A nanobody against the protein component of ribonuclease P

The target is the ribonuclease P protein component from Eubacteriales, partner to the catalytic RNA that trims precursor tRNAs. The site lies where a helix meets a beta sheet, and it offers aromatic side chains, exposed backbone and several basic residues.

Target sequence: MKFTTSLKKNHEFKRVYTRGKSVASSHVVLYCLKNGYNANRLGITVGSKVGNAVIRNRVRRRLKEIYRISEDMFSKGWDLVLVSRVRAGEADFKEIRSDFLQVAAKLGLVKQPGLKKEC

Starting nanobody: QVQLVESGGGLVQPGGSLRLSCAASGSDFTFNLMGWYRQAPGEQRESVASMTEFDMTFYADSVKGRFTISRDNAKNTVALQMNSLKPEDTAVYYCHAVRTYDGRNYHYWGQGTQVTVSS

Computed backbone of the complex, before any changes:
């Protein structure tokens, strides 16, 4: 992680769920809340209904990796909570990553990649 | 119109139990967050317990281990099981719900139900 640390405190998660914006897809939900720092903070939640501990740990690792490889695309200054839906427990890595990028884009979290005003 | 209606309040002796329920009407959607706040006379309203649509829970430190929140997403109901009640738990308890839609947060509140813990 280059500019992202973990959300750790219970009330930090609650603040994001209470005040933040979200977009859902088939495999994930992404919440975001402006934090006022020049950095991001990421929380990952995998619910008990996703599967047993082995499955939940695998899904958690996959979600963390999907964010890690995409971190450079993100705007700074956001508290983020990435939630797995039940279908993520059986899903292909590419399917989860595709959903993640789509919801992040809908939330306006992805920087405009190298596009220049040419007019 | 979304309406939240609480039930289950009342008078109970210290050490007793009560179960609060809240039902939402006028909505065809699942709330991102549902929960309970309380307010004693002359005090600020405080969060007691909250639960996301994906089973993440939040409790005030003063109620951990004694209160249990649950919800039924299909029925848009949330409940609070309150055990080992103390006089300090005396307050009006308010149902709270949050919906995120089109990038905006909408907050809904019930009218409140009185809980009194007295010998």
């Amino acid at each position: 992680m280059k500019f992202t640390t973990s959300l750790k405190k219970n009330h930090e998660f609650k603040r994001v769920y209470t005040r933040g914006k979200s977009v859902a897809s088939s495999h994930v939900v992404l919440y975001c809340l402006k934090n006022g720092y020049n950095a991001n903070r990421l929380g990952i939640t995998v619910g008990s209904k996703v599967g047993n501990a082995v499955i939940r740990n695998r899904v958690r690792r996959r979600l963390k990796e999907i964010y890690r490889i995409s971190e450079d695309m993100f705007s700074k200054g956001w508290d983020l909570v990435l939630v797995s839906r039940v279908r993520a427990g059986e899903a292909d890595f590419k399917e989860i990553r595709s959903d993640f990028l789509q919801v992040a884009a809908k939330l306006g979290l992805v920087k405009q990649p190298g596009l220049k005003k040419e007019c | 119109q979304v309406q939240l209606v609480e039930s289950g309040g009342g008078l109970v002796q210290p050490g007793g139990s009560l179960r609060l329920s809240c039902a939402a009407s006028g909505s065809d959607f699942t709330f991102n967050l549902m929960g309970w706040y309380r307010q004693a006379p002359g005090e600020q309203r405080e969060s007691v317990a909250s639960m996301t649509e994906f089973d993440m829970t939040f409790y005030a430190d003063s109620v951990k281990g004694r209160f249990t929140i649950s919800r039924d997403n299909a029925k848009n109901t949330v409940a609070l099981q309150m055990n080992s009640l103390k006089p300090e738990d005396t307050a009006v308890y308010y149902c709270h719900a949050v919906r995120t839609y089109d990038g905006r947060n909408y907050h809904y509140w019930g009218q409140g139900t009185q809980v009194t813990v007295s010998s």

All structures and binding effects described here are computed, not measured. Residues are numbered sequentially along each chain, without an antibody numbering scheme.

In the starting design, binder Leu33 in CDR1 and Thr52, Met56 and Phe58 in CDR2 gather around Tyr17 of the target helix. Binder Phe54 rests on Val29 and Val83 of the target sheet, and framework Ser47 hydrogen bonds to target Lys14. CDR3 follows the target from Arg19 to Ser22. Each variant is made from and compared with the current lead, initially this design.

Variant 1. Binder threonine 52 is mutated to phenylalanine and phenylalanine 58 to glutamate. Both original residues touch target Tyr17, and Phe58 also covers Asn10, Phe13 and Lys14. The pair is expected to hurt binding and is dropped. No reliable binding geometry emerges; crowding at 52 and the loss of a broad nonpolar surface at 58 are both plausible causes.

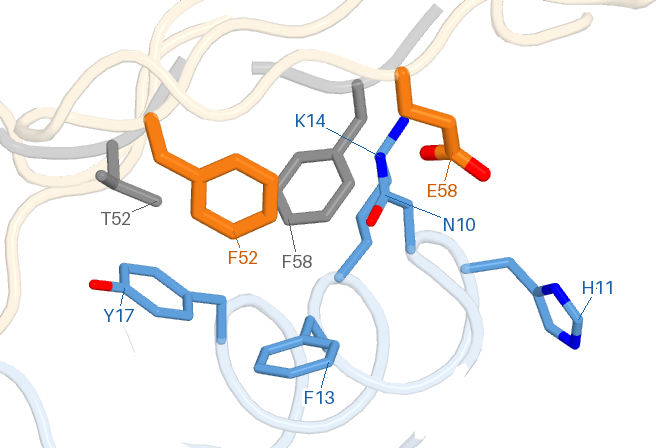
Binder threonine 52 to phenylalanine and phenylalanine 58 to glutamate, with old side chains gray, new ones orange, and target residues including Phe13, Lys14 and Tyr17 blue. Throughout, dashed lines are the polar contacts of just the one model drawn; the discussion ignores those that don't recur across predictions.

Variant 2. Binder asparagine 32, which grazes target Ser22 and Tyr31, changes to tryptophan, and methionine 56, which lies against target Phe13 and Tyr17, to valine. This is expected to hurt badly, and the nanobody cannot be placed with confidence. Tryptophan may be too large, while valine may lack methionine's flexible reach toward the rings.

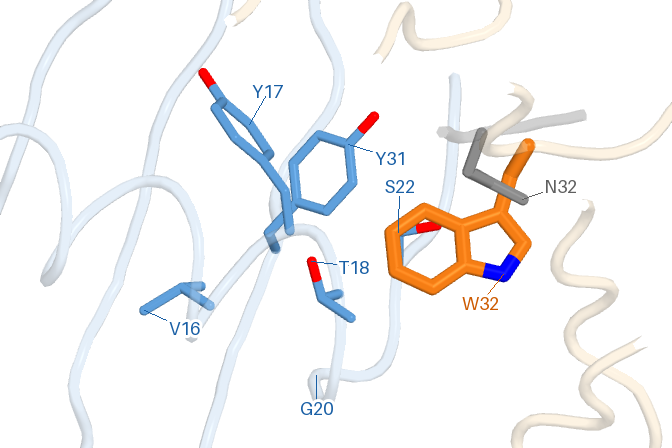
Binder asparagine 32 to tryptophan, with target Tyr17, Ser22 and Tyr31.

Variant 3. The binder mutations are aspartate 55 to tyrosine and threonine 57 to arginine. Asp55 only brushes target Lys49, and Thr57 has no consistent partner. Together they are expected to hurt, leaving the pose uncertain. The sparse original contacts do not explain this, although a more positive binder may suit a basic target less well.

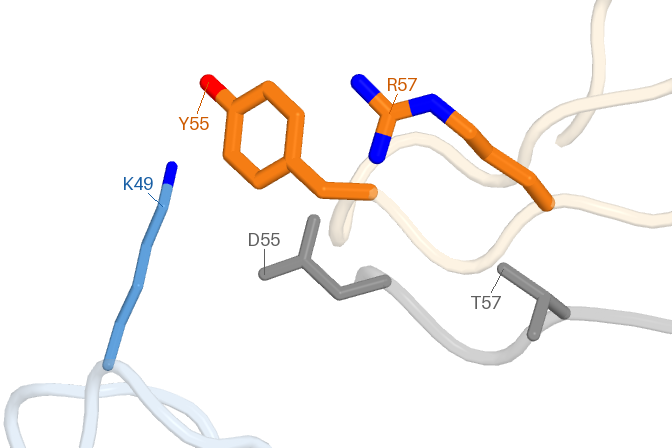
Binder aspartate 55 to tyrosine and threonine 57 to arginine, with target Lys49.

Variant 4. Binder threonine 52, against target Tyr17, goes to tryptophan, and phenylalanine 58, spread along the target helix, to tyrosine. The combination is expected to hurt severely, so the starting design remains the current lead. With no dependable structure, one can only infer that the indole crowds Tyr17 or that the added hydroxyl at 58 fits poorly.

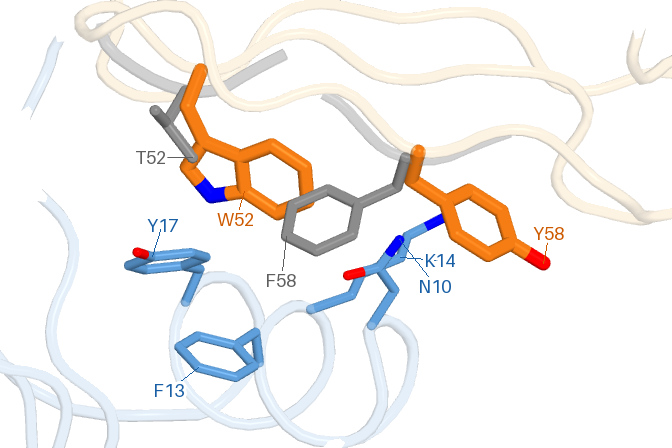
Binder threonine 52 to tryptophan and phenylalanine 58 to tyrosine, with target Asn10, Phe13, Lys14 and Tyr17.

Variant 5. Binder tyrosine 59, which makes no lasting target contact, changes to leucine, and threonine 100, which rests on target Lys21 and Ser22, to histidine. These mutations are expected to help greatly, and the variant becomes the current lead. His100 keeps the old contacts, reaches target Tyr31, and hydrogen bonds to both the side chain and backbone of Ser22, while binder Leu33 loses touch with target Tyr17. Leu59 still has no steady partner, so the imidazole, able both to pack and to hydrogen bond, is the likelier contributor, though it is not tested alone.

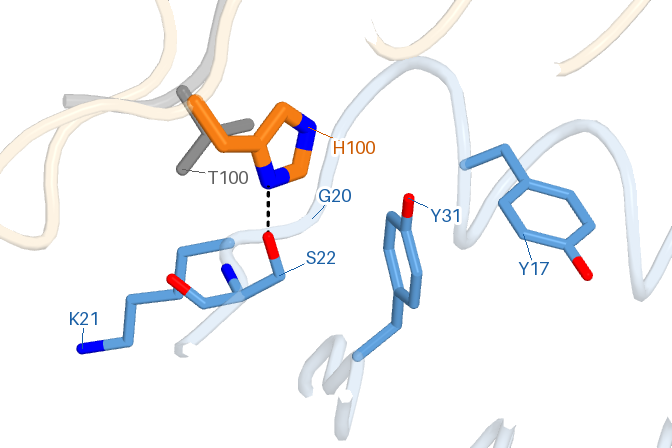
Binder threonine 100 to histidine, with target Lys21, Ser22 and Tyr31.

Variant 6. Binder threonine 52 to methionine is paired with asparagine 105 to arginine. Thr52 contacts target Tyr17, and Asn105 hydrogen bonds to the backbone of target Gly20. The changes are expected to hurt considerably, and no clear pose results. Both put long side chains where short ones may allow a closer approach.

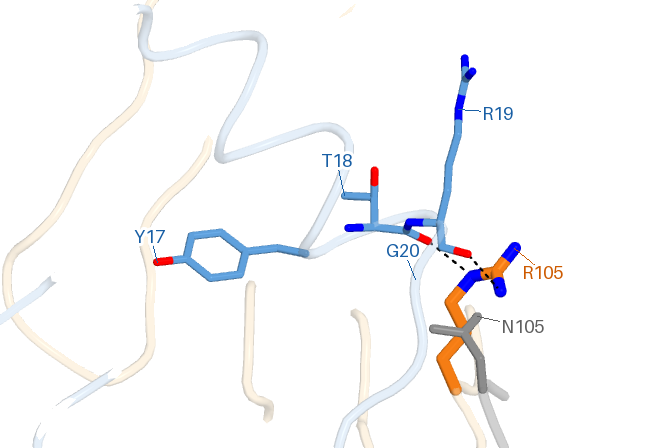
Binder asparagine 105 to arginine, with target Tyr17 through Gly20.

Variant 7. Binder leucine 33, lying against target Thr18, is mutated to methionine, and asparagine 105, bonded to the target's Gly20 backbone, to arginine. Expected to hurt greatly, this variant is also discarded. Its placement is unresolved. Arg105 is shared with the previous variant and so comes under suspicion, but the methionine could also contribute.

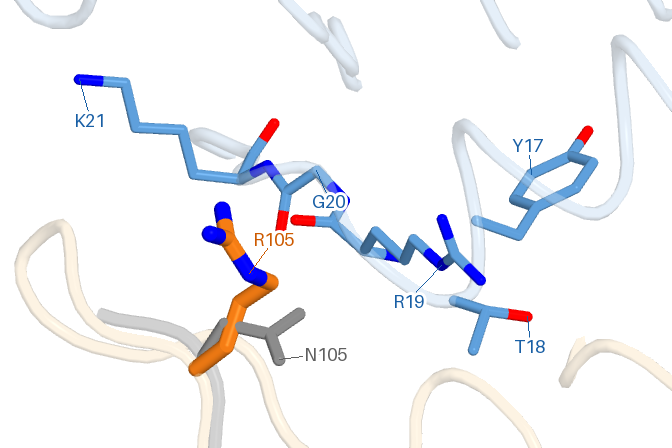
Binder asparagine 105 to arginine, overlaid on the earlier design's pose, with target Tyr17 through Lys21.

Variant 8. Binder methionine 56 changes to tyrosine and phenylalanine 58 to glutamate, at positions that jointly cover target Phe13 and Tyr17. The result is expected to hurt binding severely, and there is no trustworthy complex to inspect. A rigid ring and a carboxylate probably make a poor replacement for this fitted nonpolar surface.

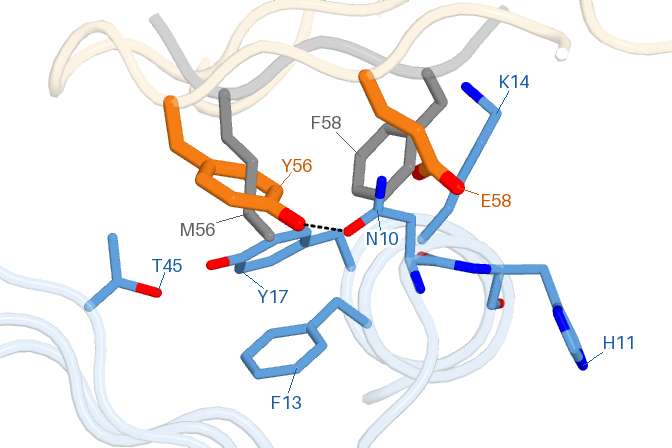
Binder methionine 56 to tyrosine and phenylalanine 58 to glutamate, with target Phe13, Lys14, Tyr17 and Thr45.

Variant 9. Binder valine 98, in faint contact with target Tyr17 and Thr18, goes to isoleucine, and asparagine 105, at the target's Gly20 backbone, to arginine. The pair is expected to hurt and is not kept. Yet Ile98 settles against target Thr18, Arg105 lies along Arg19 and bonds to the backbone from Thr18 to Gly20, and binder Asp55 bonds to target Ser48. These added contacts do not explain the loss, which may reflect the cost of placing one arginine beside another.

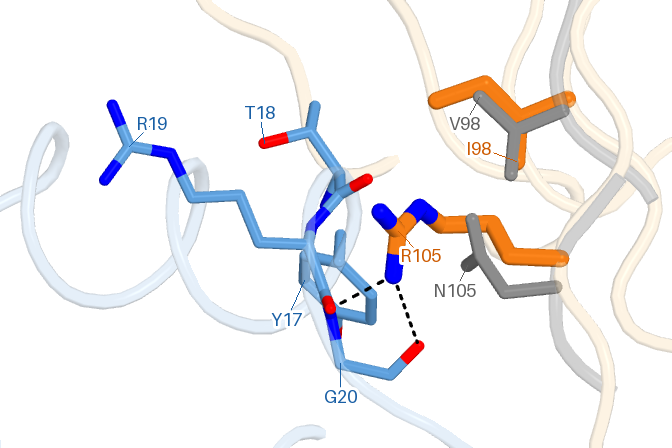
Binder valine 98 to isoleucine and asparagine 105 to arginine, with target Tyr17 through Gly20.

Variant 10. Binder serine 50, just within reach of target Lys14, changes to proline, and threonine 52, against target Tyr17, to serine. This is expected to help, and both mutations enter the current lead. The new residues keep much the same contacts, but binder Leu33 regains target Tyr17 and binder Asn105 regains a hydrogen bond to the target's Arg19 backbone. Removing a methyl group or stiffening the backbone may let the surfaces settle together better.

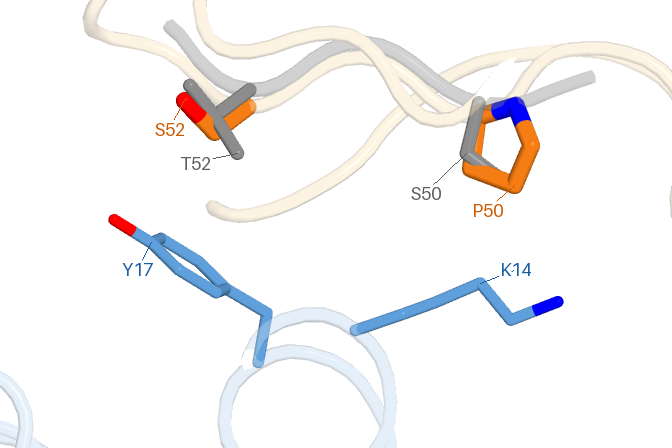
Binder serine 50 to proline and threonine 52 to serine, with target Lys14 and Tyr17.

Variant 11. The binder mutations are asparagine 32 to leucine and asparagine 105 to glutamine. In the current lead, Asn32 hydrogen bonds to target Ser22 and Tyr31 and leans on the latter, while Asn105 bonds to the backbone of target Arg19 and Gly20. The exchange is expected to hurt badly, with no well-defined pose. Leucine's side chain cannot hydrogen bond, and glutamine's extra methylene may misplace its amide.

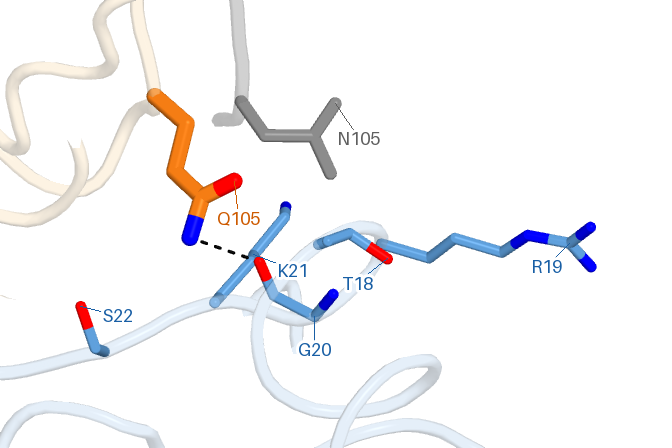
Binder asparagine 105 to glutamine, with target Thr18 through Ser22.

Variant 12. Binder histidine 100 is mutated to aspartate and asparagine 105 to glutamate. His100 now nestles among target Tyr17, Lys21, Ser22 and Tyr31, bonding to the Ser22 side chain and nearby backbone; Asn105 holds the backbone of Arg19 and Gly20. These changes are expected to hurt greatly, and the binding geometry is uncertain. Carboxylates might seem to suit a basic target, but they cannot donate the hydrogen bonds that its backbone carbonyls probably require here.

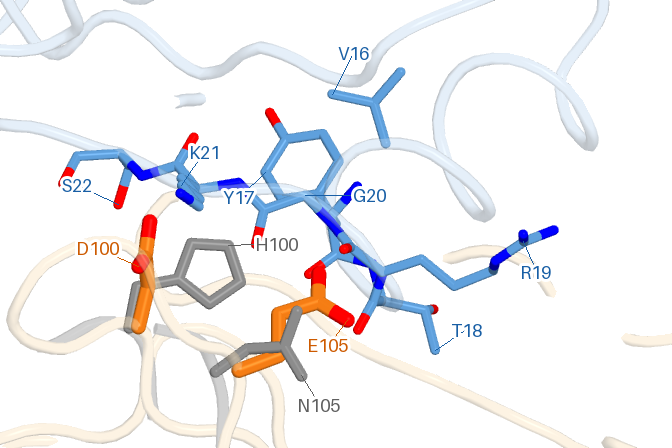
Binder histidine 100 to aspartate and asparagine 105 to glutamate, overlaid on the earlier design's pose, with target Val16 through Ser22.

Variant 13. Binder proline 50, which skims target Lys14, changes to aspartate, and glycine 103, whose backbone bonds to target Lys21, to glutamine. The variant is expected to help and takes over as the current lead. Asp50 lies against Lys14 and forms a salt bridge with it, while Gln103 hydrogen bonds to the backbone of target Lys106. Either gain, or both, may outweigh the loss of binder Asn32's bond to target Ser22 and binder Leu33's contact with target Thr18.

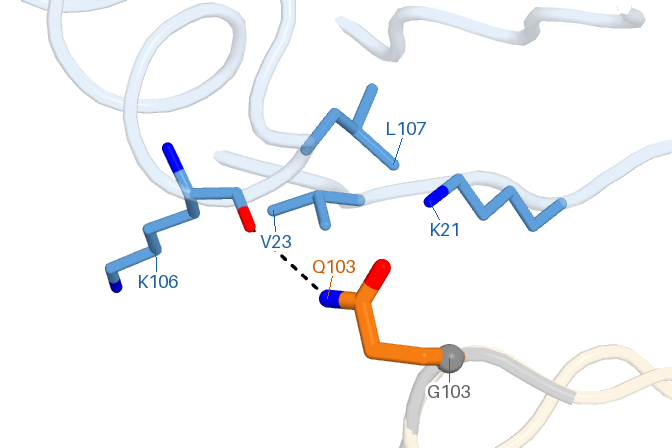
Binder glycine 103 to glutamine, with target Lys21, Val23, Lys106 and Leu107.

Variant 14. Binder aspartate 50, paired with target Lys14, goes to serine, and asparagine 105, on the backbone of target Arg19 and Gly20, to arginine. This is expected to hurt substantially. Ser50 scarcely reaches Lys14, and Arg105 lies against Arg19, bonding to its backbone and that of Thr18. Binder Asn32 and Glu53 each lose an interaction with target Tyr31, although binder Asp55 gains a bond to target Ser48. The missing salt bridge and the added positive charge may both matter.

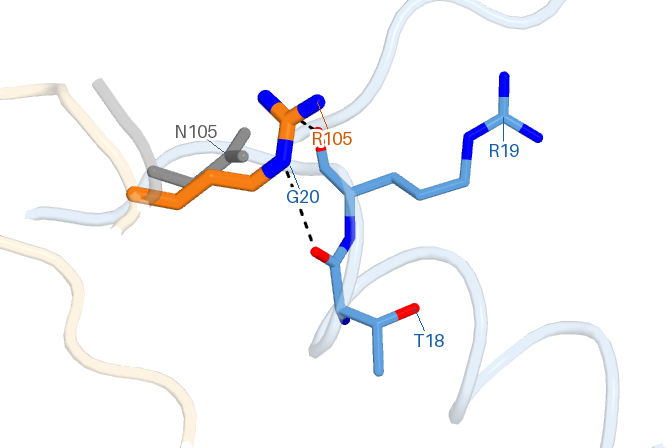
Binder asparagine 105 to arginine, with target Thr18, Arg19 and Gly20.

Variant 15. Binder serine 52 to methionine accompanies methionine 56 to glutamate. Both old residues touch target Tyr17, and Met56 also reaches Phe13. The mutations are expected to hurt and are set aside. Met52 contacts target Tyr17 and Tyr31, while Glu56 hydrogen bonds to Tyr17 but gives up Phe13. Binder Phe54 gains both tyrosines and binder Asp55 forms a salt bridge with target Lys49, whereas binder Asn32 and Leu33 lose their tyrosine contacts. The interface seems to shift toward CDR2 at the expense of CDR1.

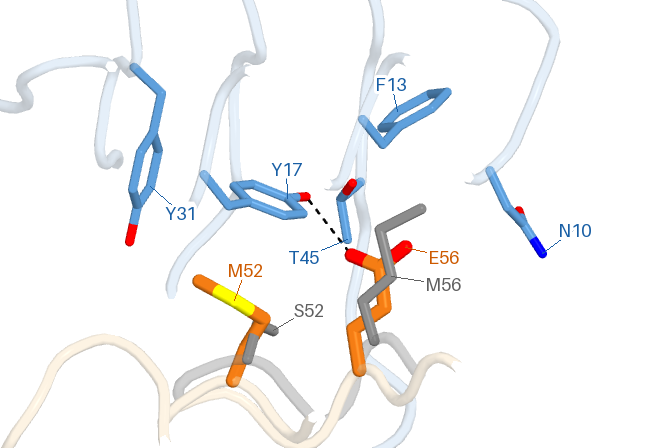
Binder serine 52 to methionine and methionine 56 to glutamate, with target Phe13, Tyr17 and Tyr31.

Variant 16. Binder asparagine 32, which touches and hydrogen bonds to target Tyr31, changes to histidine, and phenylalanine 58, on the target helix, to leucine. Together they are expected to hurt severely, and no convincing pose is found. Histidine may not reproduce the amide's geometry, and leucine offers no flat face to the helix.

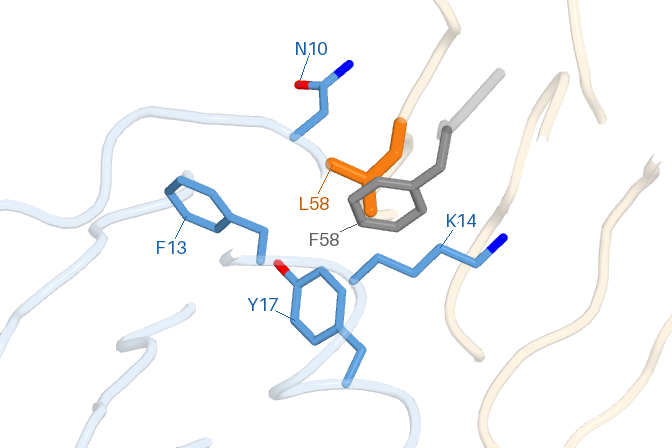
Binder phenylalanine 58 to leucine, with target Asn10, Phe13, Lys14 and Tyr17.

Variant 17. Binder phenylalanine 54, resting on target Val29 and Val83, goes to tyrosine, and phenylalanine 58, covering target Asn10, Phe13, Lys14 and Tyr17, to leucine. The pair is expected to hurt greatly. Leu58 keeps the same neighbors, while Tyr54 trades target Val83 for Ala24. Binder Asn32 loses target Tyr31 and binder Ser52 loses target Tyr17, though binder Tyr37 gains a bond to target Lys14. The hydroxyl may sit poorly among valines, and leucine may fill its site less completely.

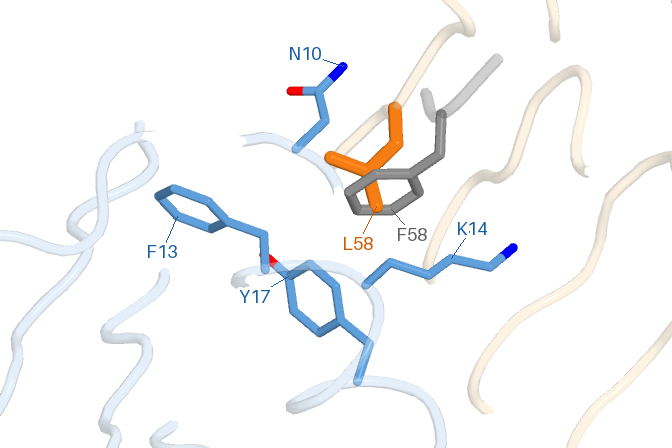
Binder phenylalanine 58 to leucine, shown beside target Asn10, Phe13, Lys14 and Tyr17.

The best design overall is variant 13, which carries Asp50, Ser52, Leu59, His100 and Gln103. It is predicted to bind far better than the starting nanobody, with a confidently modelled interface.

Final nanobody: QVQLVESGGGLVQPGGSLRLSCAASGSDFTFNLMGWYRQAPGEQRESVADMSEFDMTFLADSVKGRFTISRDNAKNTVALQMNSLKPEDTAVYYCHAVRHYDQRNYHYWGQGTQVTVSS

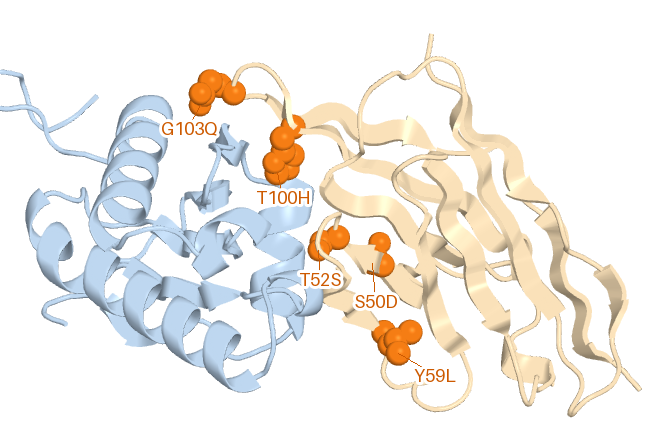
The whole final complex, with the target pale blue, the binder pale orange, and side chains that differ from the start as orange spheres.

Because the mutations come in pairs, preferences at single positions remain inferences. The predictions favor nonpolar cover for target Phe13 and Tyr17, supplied by binder Met56 and Phe58, with Leu33 and a small residue at 52 also against Tyr17, and binder Phe54 on the sheet's valines. Along target Tyr17 to Ser22 and at Tyr31, they favor compact hydrogen-bond donors: histidine at binder position 100 and asparagine at 32 and 105. Binder Asp50 opposite target Lys14 and binder Gln103 reaching the target's Lys106 backbone are favored as a pair.

The predictions disfavor bulk at binder position 52, replacement of Phe58, and longer side chains at 105, where every arginine variant loses ground. Although the target is basic, they also disfavor acids at 56, 58, 100 and 105. Negative charge appears useful where it meets a specific partner without displacing nonpolar packing or a hydrogen-bond donor.